Q: How does a small protein grip a site that combines an exposed strand edge, aromatic side chains and polar loops? The target here is an N-acetyltransferase from Lactobacillales.

Target sequence: MRHVLAKDATLLYKWSQNPIYAERANFTSYKDLNAAKRGAELLERRKYSFIICLNNDKAVGLIELYSRGVSQSLQNTKEIGFLLDQEYWHQGLMTEACKALIDYAFTNLNQTEIWAGVKPDNVASRNLIERLGFKYKYQVAYPCLLNQEPLVENYYLLVNQ

Starting minibinder: PRYEDVRFTVIRKSPTEVAIIAEVGGRRATARLFHPPDEDPEIVRIGVQAPQQRLWQMLELLQ

The predicted pose of the binder on its target:
Amino acid sequence: MRHVLAKDATLLYKWSQNPIYAERANFTSYKDLNAAKRGAELLERRKYSFIICLNNDKAVGLIELYSRGVSQSLQNTKEIGFLLDQEYWHQGLMTEACKALIDYAFTNLNQTEIWAGVKPDNVASRNLIERLGFKYKYQVAYPCLLNQEPLVENYYLLVNQ
Amino acid sequence: PRYEDVRFTVIRKSPTEVAIIAEVGGRRATARLFHPPDEDPEIVRIGVQAPQQRLWQMLELLQ
């Protein structure tokens, strides 16, 4: 894994144009390449946004740890989010990346818990986080903008043990 | 609107449902949290904070 760089903007733009990543990973939809360049710059400044690379340096995915909110009770907890290019699904790549990032969060960042939000119909992500030891805790139904379906997320918890 | 300007109200609706209500400037958004009846109350108390963050982001879009 490596940090996101501004040069990743083209790849981020490519992923943003495929609705499957917005539907499954809540990935931002960039309207044009300039928006993706700004997005890459923002991600480059984040401490815990990483590009998943193959041995030949080909970038195939994005994985992040981010804060769940600003309150004091959330300072020792993070949320994990991830996206893998469809071509590389079902090869264990995301599982290995998640394990590495989780270990980093627990060991180096002294975090006590990690959360994952997964849409109910995203069976692949659910199976992945369950294999990593995440346990279901609750579901949240968010209001949506006019004439859209409500956003529903199932939240899973992994405790540092 | 800033996060600190949003008024959050948490209402237990049933043994398995909590409503989280965010209000600012006459605008209102509500999230519904559903949990198992035997879920640790502390997990639920902390768990409502993430929906509060998302509701604030949604209200920000509606300016």
């Amino acid at each position: 894994m490596r940090h996101v760089l501004a040069k990743d903007a083209t790849l981020l733009y490519k992923w943003s144009q495929n609705p499957i990543y917005a539907e499954r990973a809540n990935f931002t939809s960039y309207k044009d390449l300039n928006a993706a360049k700004r997005g890459a710059e923002l991600l480059e400044r984040r401490k815990y946004s990483f590009i998943i690379c193959l041995n030949n340096d080909k970038a195939v995915g994005l994985i992040e740890l981010y804060s769940r909110g600003v309150s004091q009770s959330l300072q020792n907890t993070k949320e994990i989010g991830f996206l893998l290019d469809q071509e590389y699904w079902h090869q264990g790549l995301m599982t290995e990346a998640c394990k590495a990032l989780i270990d980093y969060a627990f060991t180096n960042l002294n975090q006590t818990e990690i959360w994952a939000g997964v849409k109910p119909d995203n069976v692949a992500s659910r199976n992945l986080i369950e294999r990593l030891g995440f346990k279901y805790k609750y579901q949240v139904a968010y209001p949506c903008l006019l004439n859209q379906e409500p956003l529903v997320e199932n939240y899973y918890l992994l405790v540092n043990q | 609107p800033r996060y600190e300007d949003v008024r959050f109200t948490v209402i237990r609706k049933s043994p398995t449902e909590v409503a989280i209500i965010a209000e600012v400037g006459g605008r209102r958004a509500t999230a519904r949290l559903f949990h198992p009846p035997d879920e640790d109350p502390e997990i639920v108390r902390i768990g409502v904070q993430a929906p509060q963050q998302r509701l604030w982001q949604m209200l920000e879009l509606l300016q």

A: It has to satisfy backbone hydrogen bonds while fitting the side chains around them. The starting binder pairs its third strand with the target's Gln139 and Ala141, and lays its helix across the neighbouring surface. All structures and outcomes here are computed predictions, not measurements.

Q: What happens with Gln49 to Asn and Arg54 to Ile, both in the binder's helix?

A: The predicted effect is strongly negative. Gln49 hydrogen-bonds to the target's Ser71 and Ser73, and Arg54 rests against its Tyr142 and Leu151. This candidate cannot be placed reliably, so its contacts offer no explanation. The start remains the working design.

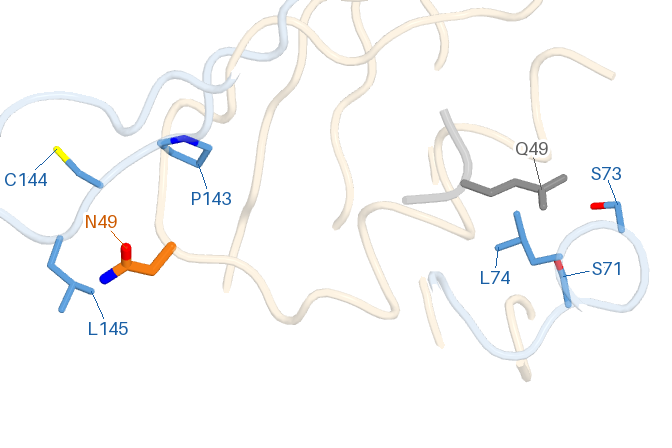
Gln49 to Asn, overlaid on the earlier pose, with the old side chain gray, the new one orange and target residues including Ser71 and Ser73 blue. Throughout, dashed lines are the polar contacts of just the one model drawn; the text counts only contacts that most of the models share.

Q: And Gly47 to Ile with Pro51 to Thr, in the same helix?

A: The effect is positive, and both swaps enter the working design. Gly47 offers a backbone hydrogen bond to the target's Tyr138, whereas Ile47 lies against that ring and Trp115. Thr51 keeps proline's contact with target Val140. Added nonpolar contact or a more regular helix could be responsible.

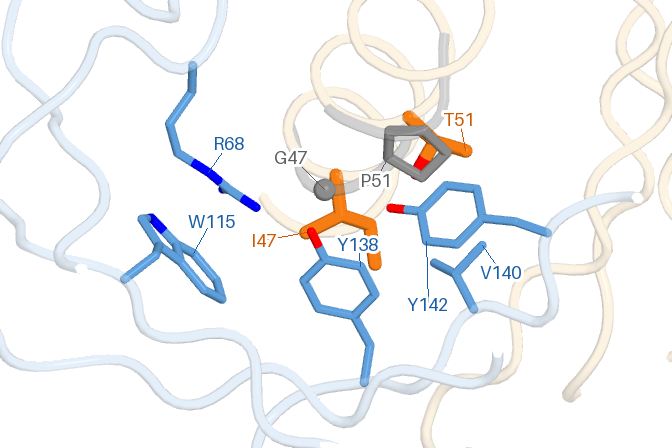
Gly47 to Ile and Pro51 to Thr, near target Trp115, Tyr138 and Val140.

Q: What about Ala31 to Asn, in the third strand?

A: It has a large negative effect. Alanine only grazes the target, while asparagine presses on its Val140 and Tyr142, and contacts elsewhere disappear. A larger side chain may push the partners out of alignment.

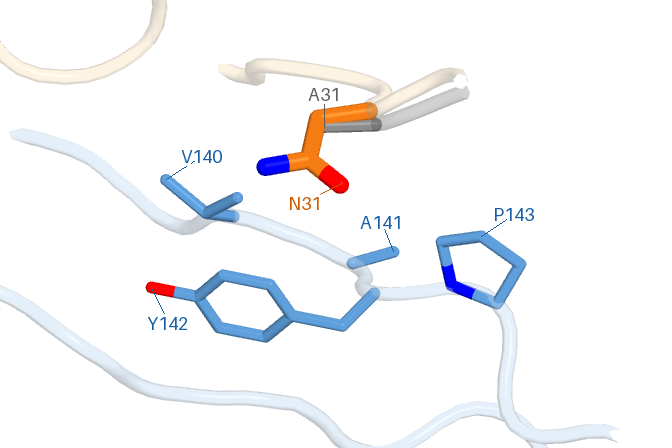
Ala31 to Asn, beside target Val140 and Tyr142.

Q: Suppose Ala31 goes to Lys and Ile47 to Val?

A: The prediction is sharply negative, with no dependable bound arrangement. Lysine may crowd the strand, and valine may reach the target's Trp115 and Tyr138 less well, but their shares cannot be separated.

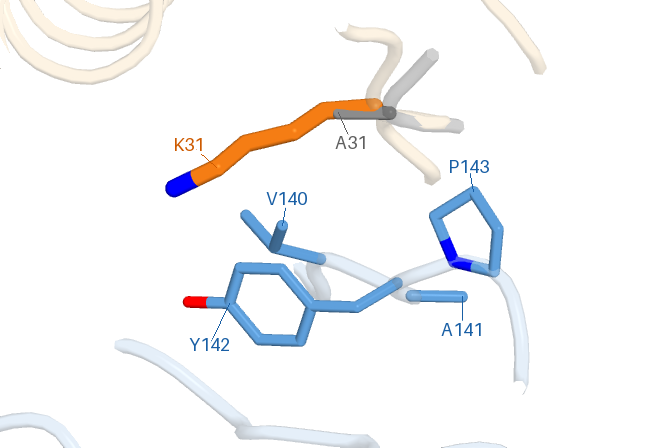
Ala31 to Lys, with target Val140 through Pro143.

Q: How does Ile46 to Val fare in the helix?

A: It is neutral, so Ile46 stays. Either side chain merely brushes the target's Ser73 and Leu74.

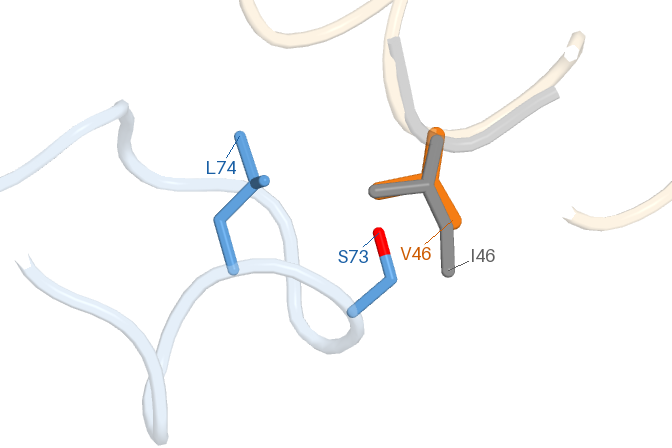
Ile46 to Val, near target Ser73 and Leu74.

Q: What of His35 to Ala in a loop, with Ala50 to Trp in the helix?

A: Together they are strongly negative. Position 35 stays peripheral. Trp50 meets the target's Arg68, which alanine hardly reaches, but the binder's Thr51 and Gln53 lose contacts. The bulky ring may displace the helix.

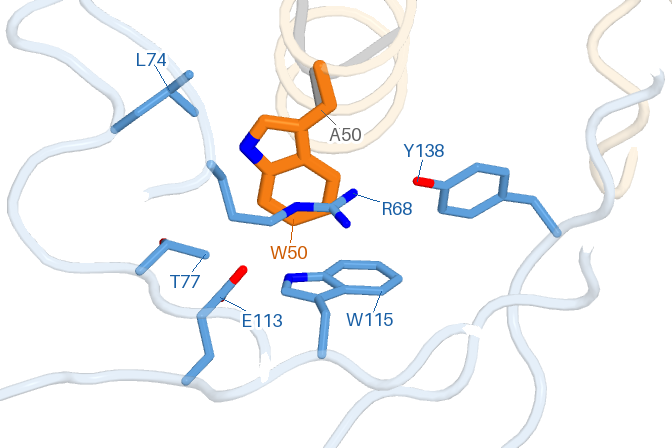
Ala50 to Trp, among target Arg68, Leu74 and Trp115.

Q: And Ile46 to Lys?

A: The predicted effect is positive, and Lys46 joins the working design. Where isoleucine makes little contact, lysine lies along the target's Ser73 and forms a salt bridge with Glu113. Its length and charged tip appear to suit this polar patch.

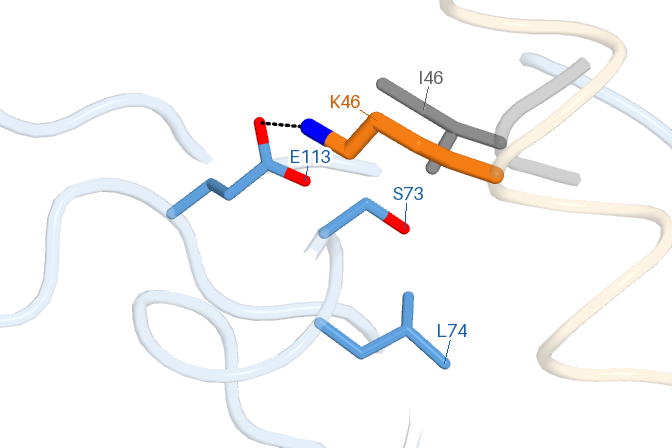
Ile46 to Lys, with target Ser73, Leu74 and Glu113.

Q: What follows from Lys46 to Met and Thr51 to Gly?

A: This candidate comes out negative. Methionine still touches the target's Ser73 but cannot form the salt bridge, and glycine gives up threonine's contact with Val140. Either loss could matter, as could glycine's tendency to loosen helices.

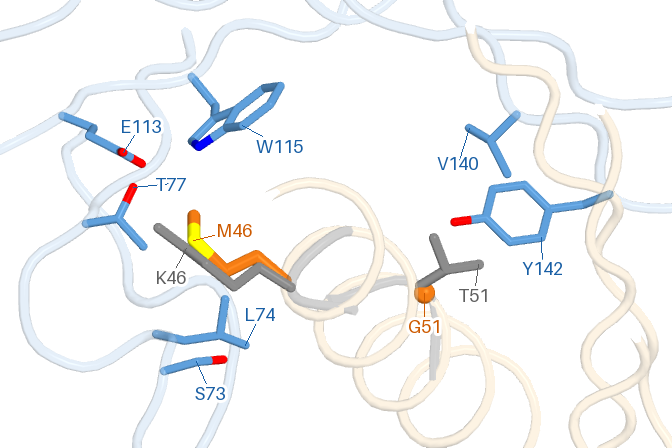
Lys46 to Met and Thr51 to Gly, near target Ser73, Glu113 and Val140.

Q: How about Leu33 to Gln in the strand and Pro36 to Asp in the following loop?

A: The effect is neutral, and neither is kept. Gln33 retains leucine's contact with the target's Tyr138 but not Val140, while position 36 remains at the fringe.

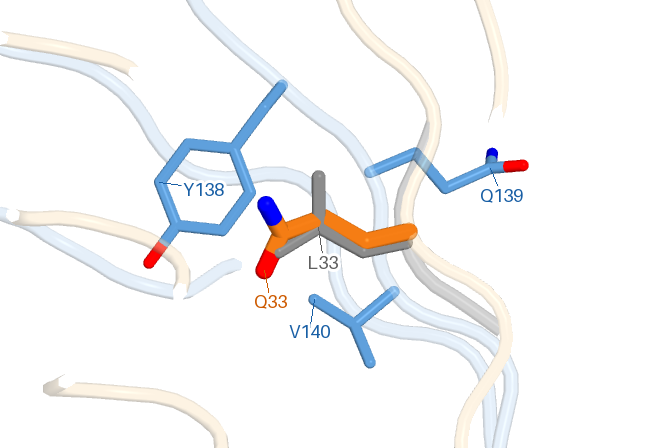
Leu33 to Gln, beside target Tyr138, Gln139 and Val140.

Q: What if Phe34 goes to Ile, Lys46 to Leu and Arg54 to His?

A: The result is strongly negative. In the strand, Ile34 keeps the backbone bond to the target's Gln139 but loses phenylalanine's packing there. Leu46 forfeits the salt bridge, while His54 stays on target Tyr142 and adds a hydrogen bond. No single swap can be blamed.

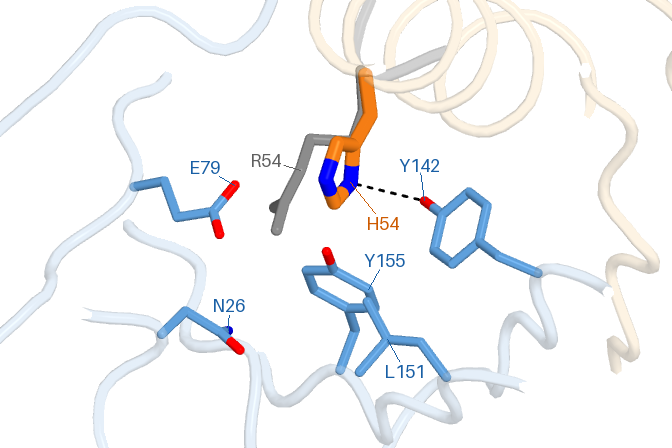
Arg54 to His, among target Glu79, Tyr142 and Tyr155.

Q: What does Ala31 to Ile do alone?

A: Its predicted effect is heavily negative. Like asparagine, isoleucine fills in against the target's Val140 and Tyr142, and the helix contacts shift. Since polar and nonpolar replacements both suffer, size is the likely problem.

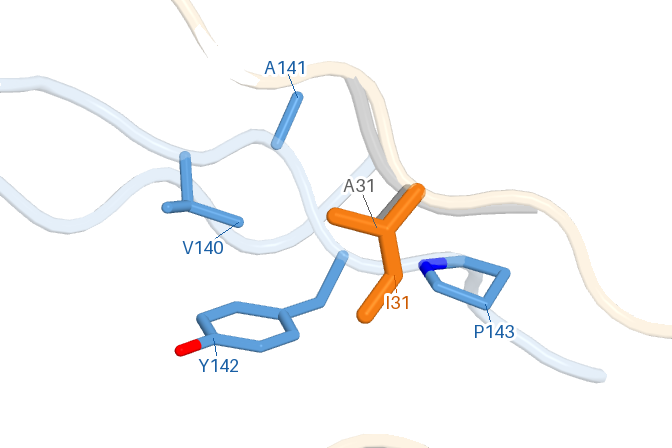
Ala31 to Ile, next to target Val140 and Tyr142.

Q: And Phe34 to Leu, Lys46 to Gln and, also in the helix, Gln53 to Tyr?

A: The net effect is neutral, so the working design stands. Leu34 preserves the contacts with target Gln139. Gln46 replaces the salt bridge with hydrogen bonds to the target's Glu113 and Arg68, which may compensate. Tyr53 still covers target Arg68 and Gly69 but lacks glutamine's bond to the Val70 backbone.

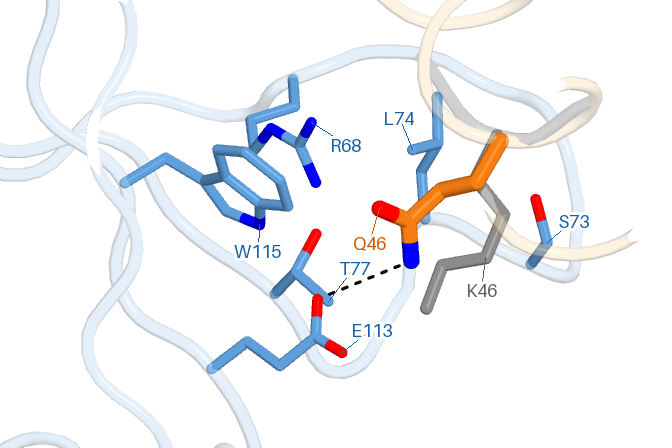
Lys46 to Gln, with target Arg68, Leu74 and Glu113.

Q: How do Thr30 to Ile, Gln49 to Ser and Gln53 to Phe compare?

A: They make no appreciable difference and are not retained. Strand position 30 scarcely meets the target either way. Ser49 hydrogen-bonds to target Ser71 in place of Ser73, and Phe53 trades the hydrogen bond to Val70 for packing against it.

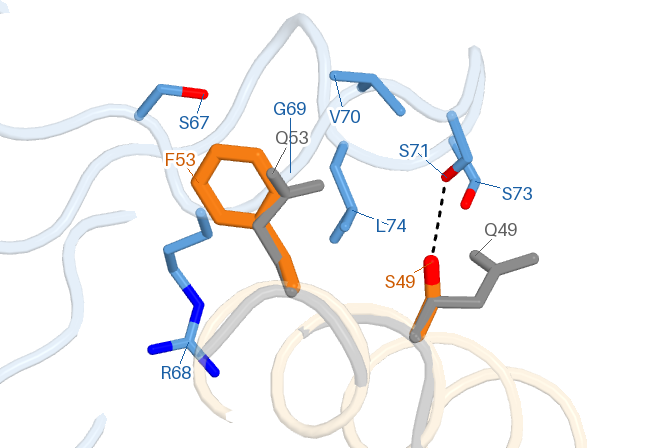
Gln53 to Phe and Gln49 to Ser, along target Arg68, Val70 and Ser71.

Q: What about Ala31 to Arg and Arg32 to Ile in the strand, with Leu55 to Val in the helix?

A: The effect is large and negative. Arg31 pushes against the target's Val140 and Tyr142, consistent with crowding. Ile32 keeps the backbone bond to target Ala141, but the shorter Val55 loses leucine's hold on Pro143, which may also contribute.

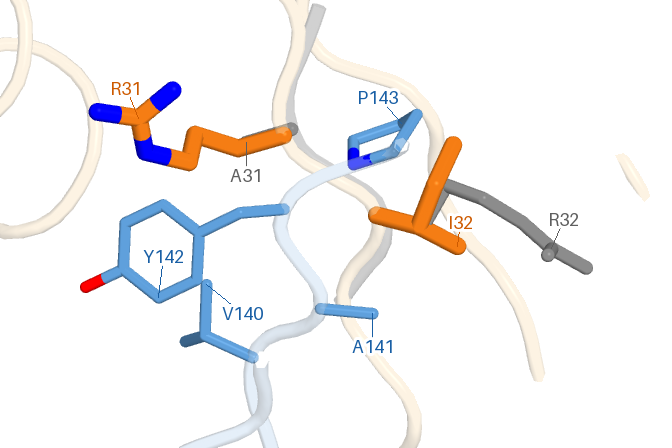
Ala31 to Arg and Arg32 to Ile, facing target Val140 through Pro143.

Q: And Tyr3 to Leu, in the binder's opening loop?

A: It is neutral, and Tyr3 stays. Most of the contact with target Val70 goes, suggesting that it contributes little.

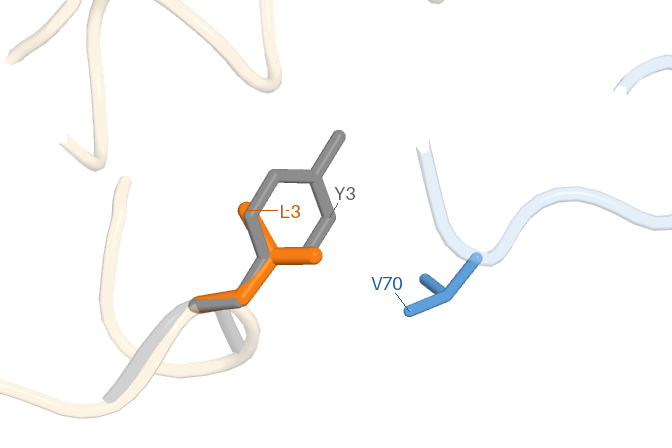
Tyr3 to Leu, near target Val70.

Q: What comes of Phe34 to Tyr with the loop swap Glu39 to Trp?

A: The prediction is essentially unchanged, so neither is adopted. Tyr34 behaves like phenylalanine. Trp39 exchanges a salt bridge with target Lys137 for packing against Lys137 and Tyr138. The binder's Lys46 also loses its salt bridge, so that pairing seems dispensable in this setting.

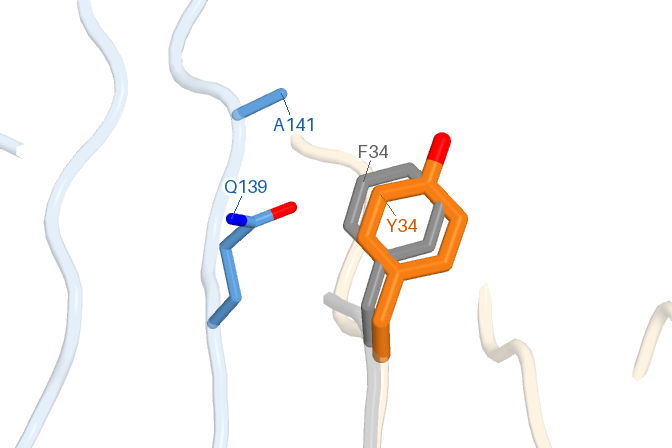
Phe34 to Tyr, beside target Gln139 and Ala141.

Q: Suppose Tyr3 goes to Lys, Ala29 in the strand to Gly, and Gln49 to Asn?

A: That is neutral too, and none carries forward. Lys3 leaves target Val70, position 29 stays marginal, and Asn49 hydrogen-bonds to target Ser71 as well as Ser73. Tolerance of Asn49 here points suspicion at Arg54 to Ile in the first candidate, although the background differs.

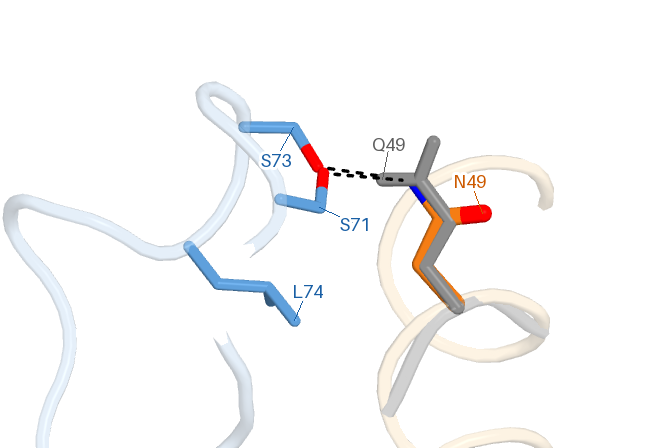
Gln49 to Asn, with target Ser71, Ser73 and Leu74.

Q: What happens with Ala29 to Leu, Ile47 to Gly and Gln53 to Tyr?

A: The predicted effect is positive, and this becomes the working design. Leu29 settles on target Pro143, which alanine only skims. Tyr53 spreads over the target's Arg68, Gly69 and Val70, without glutamine's hydrogen bond. Gly47 surrenders isoleucine's packing, but the binder's Ile43 now meets target Lys137 and Tyr138. Credit belongs to the combination.

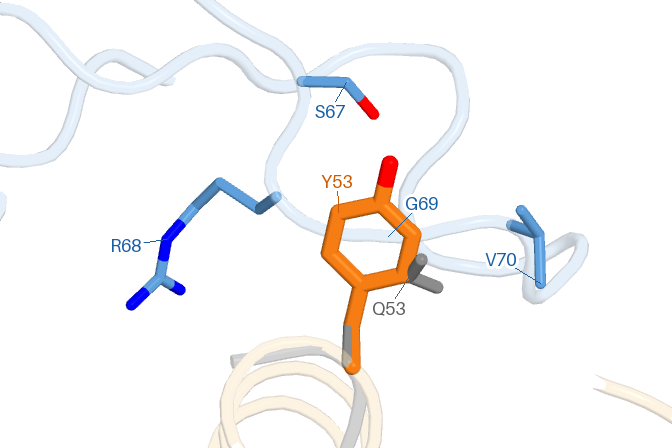
Gln53 to Tyr, against target Arg68, Gly69 and Val70.

Q: Which design ranks highest overall?

A: That last candidate, which is predicted to be far better than the start. It differs by Leu29, Lys46, Thr51 and Tyr53.

Its sequence: PRYEDVRFTVIRKSPTEVAIIAEVGGRRLTARLFHPPDEDPEIVRKGVQATQYRLWQMLELLQ

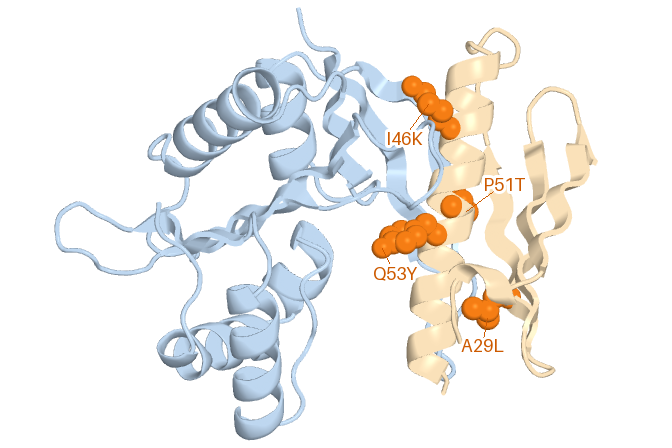
The final complex, with the target pale blue, the binder pale orange and side chains that differ from the start as orange spheres.

Q: So what does this target want from a binder?

A: The predictions favor a strand whose backbone at positions 32 and 34 pairs with the target's Ala141 and Gln139, with Phe, Tyr or Leu at 34. Position 31 should stay small, since every larger replacement appears in a strongly negative candidate. Nearby, the binder's nonpolar Leu29, Leu55, Met58 and Leu62 cover the target's Tyr142, Pro143 and Leu145.

Along the helix, they favor a long polar side chain at 46 that can reach target Glu113. They accommodate a hydrogen-bonding residue at 49 facing the target's serines, and glutamine or an aromatic ring at 53. Bulk at 50 and replacement of Arg54 look best avoided, though that evidence comes only from combined swaps.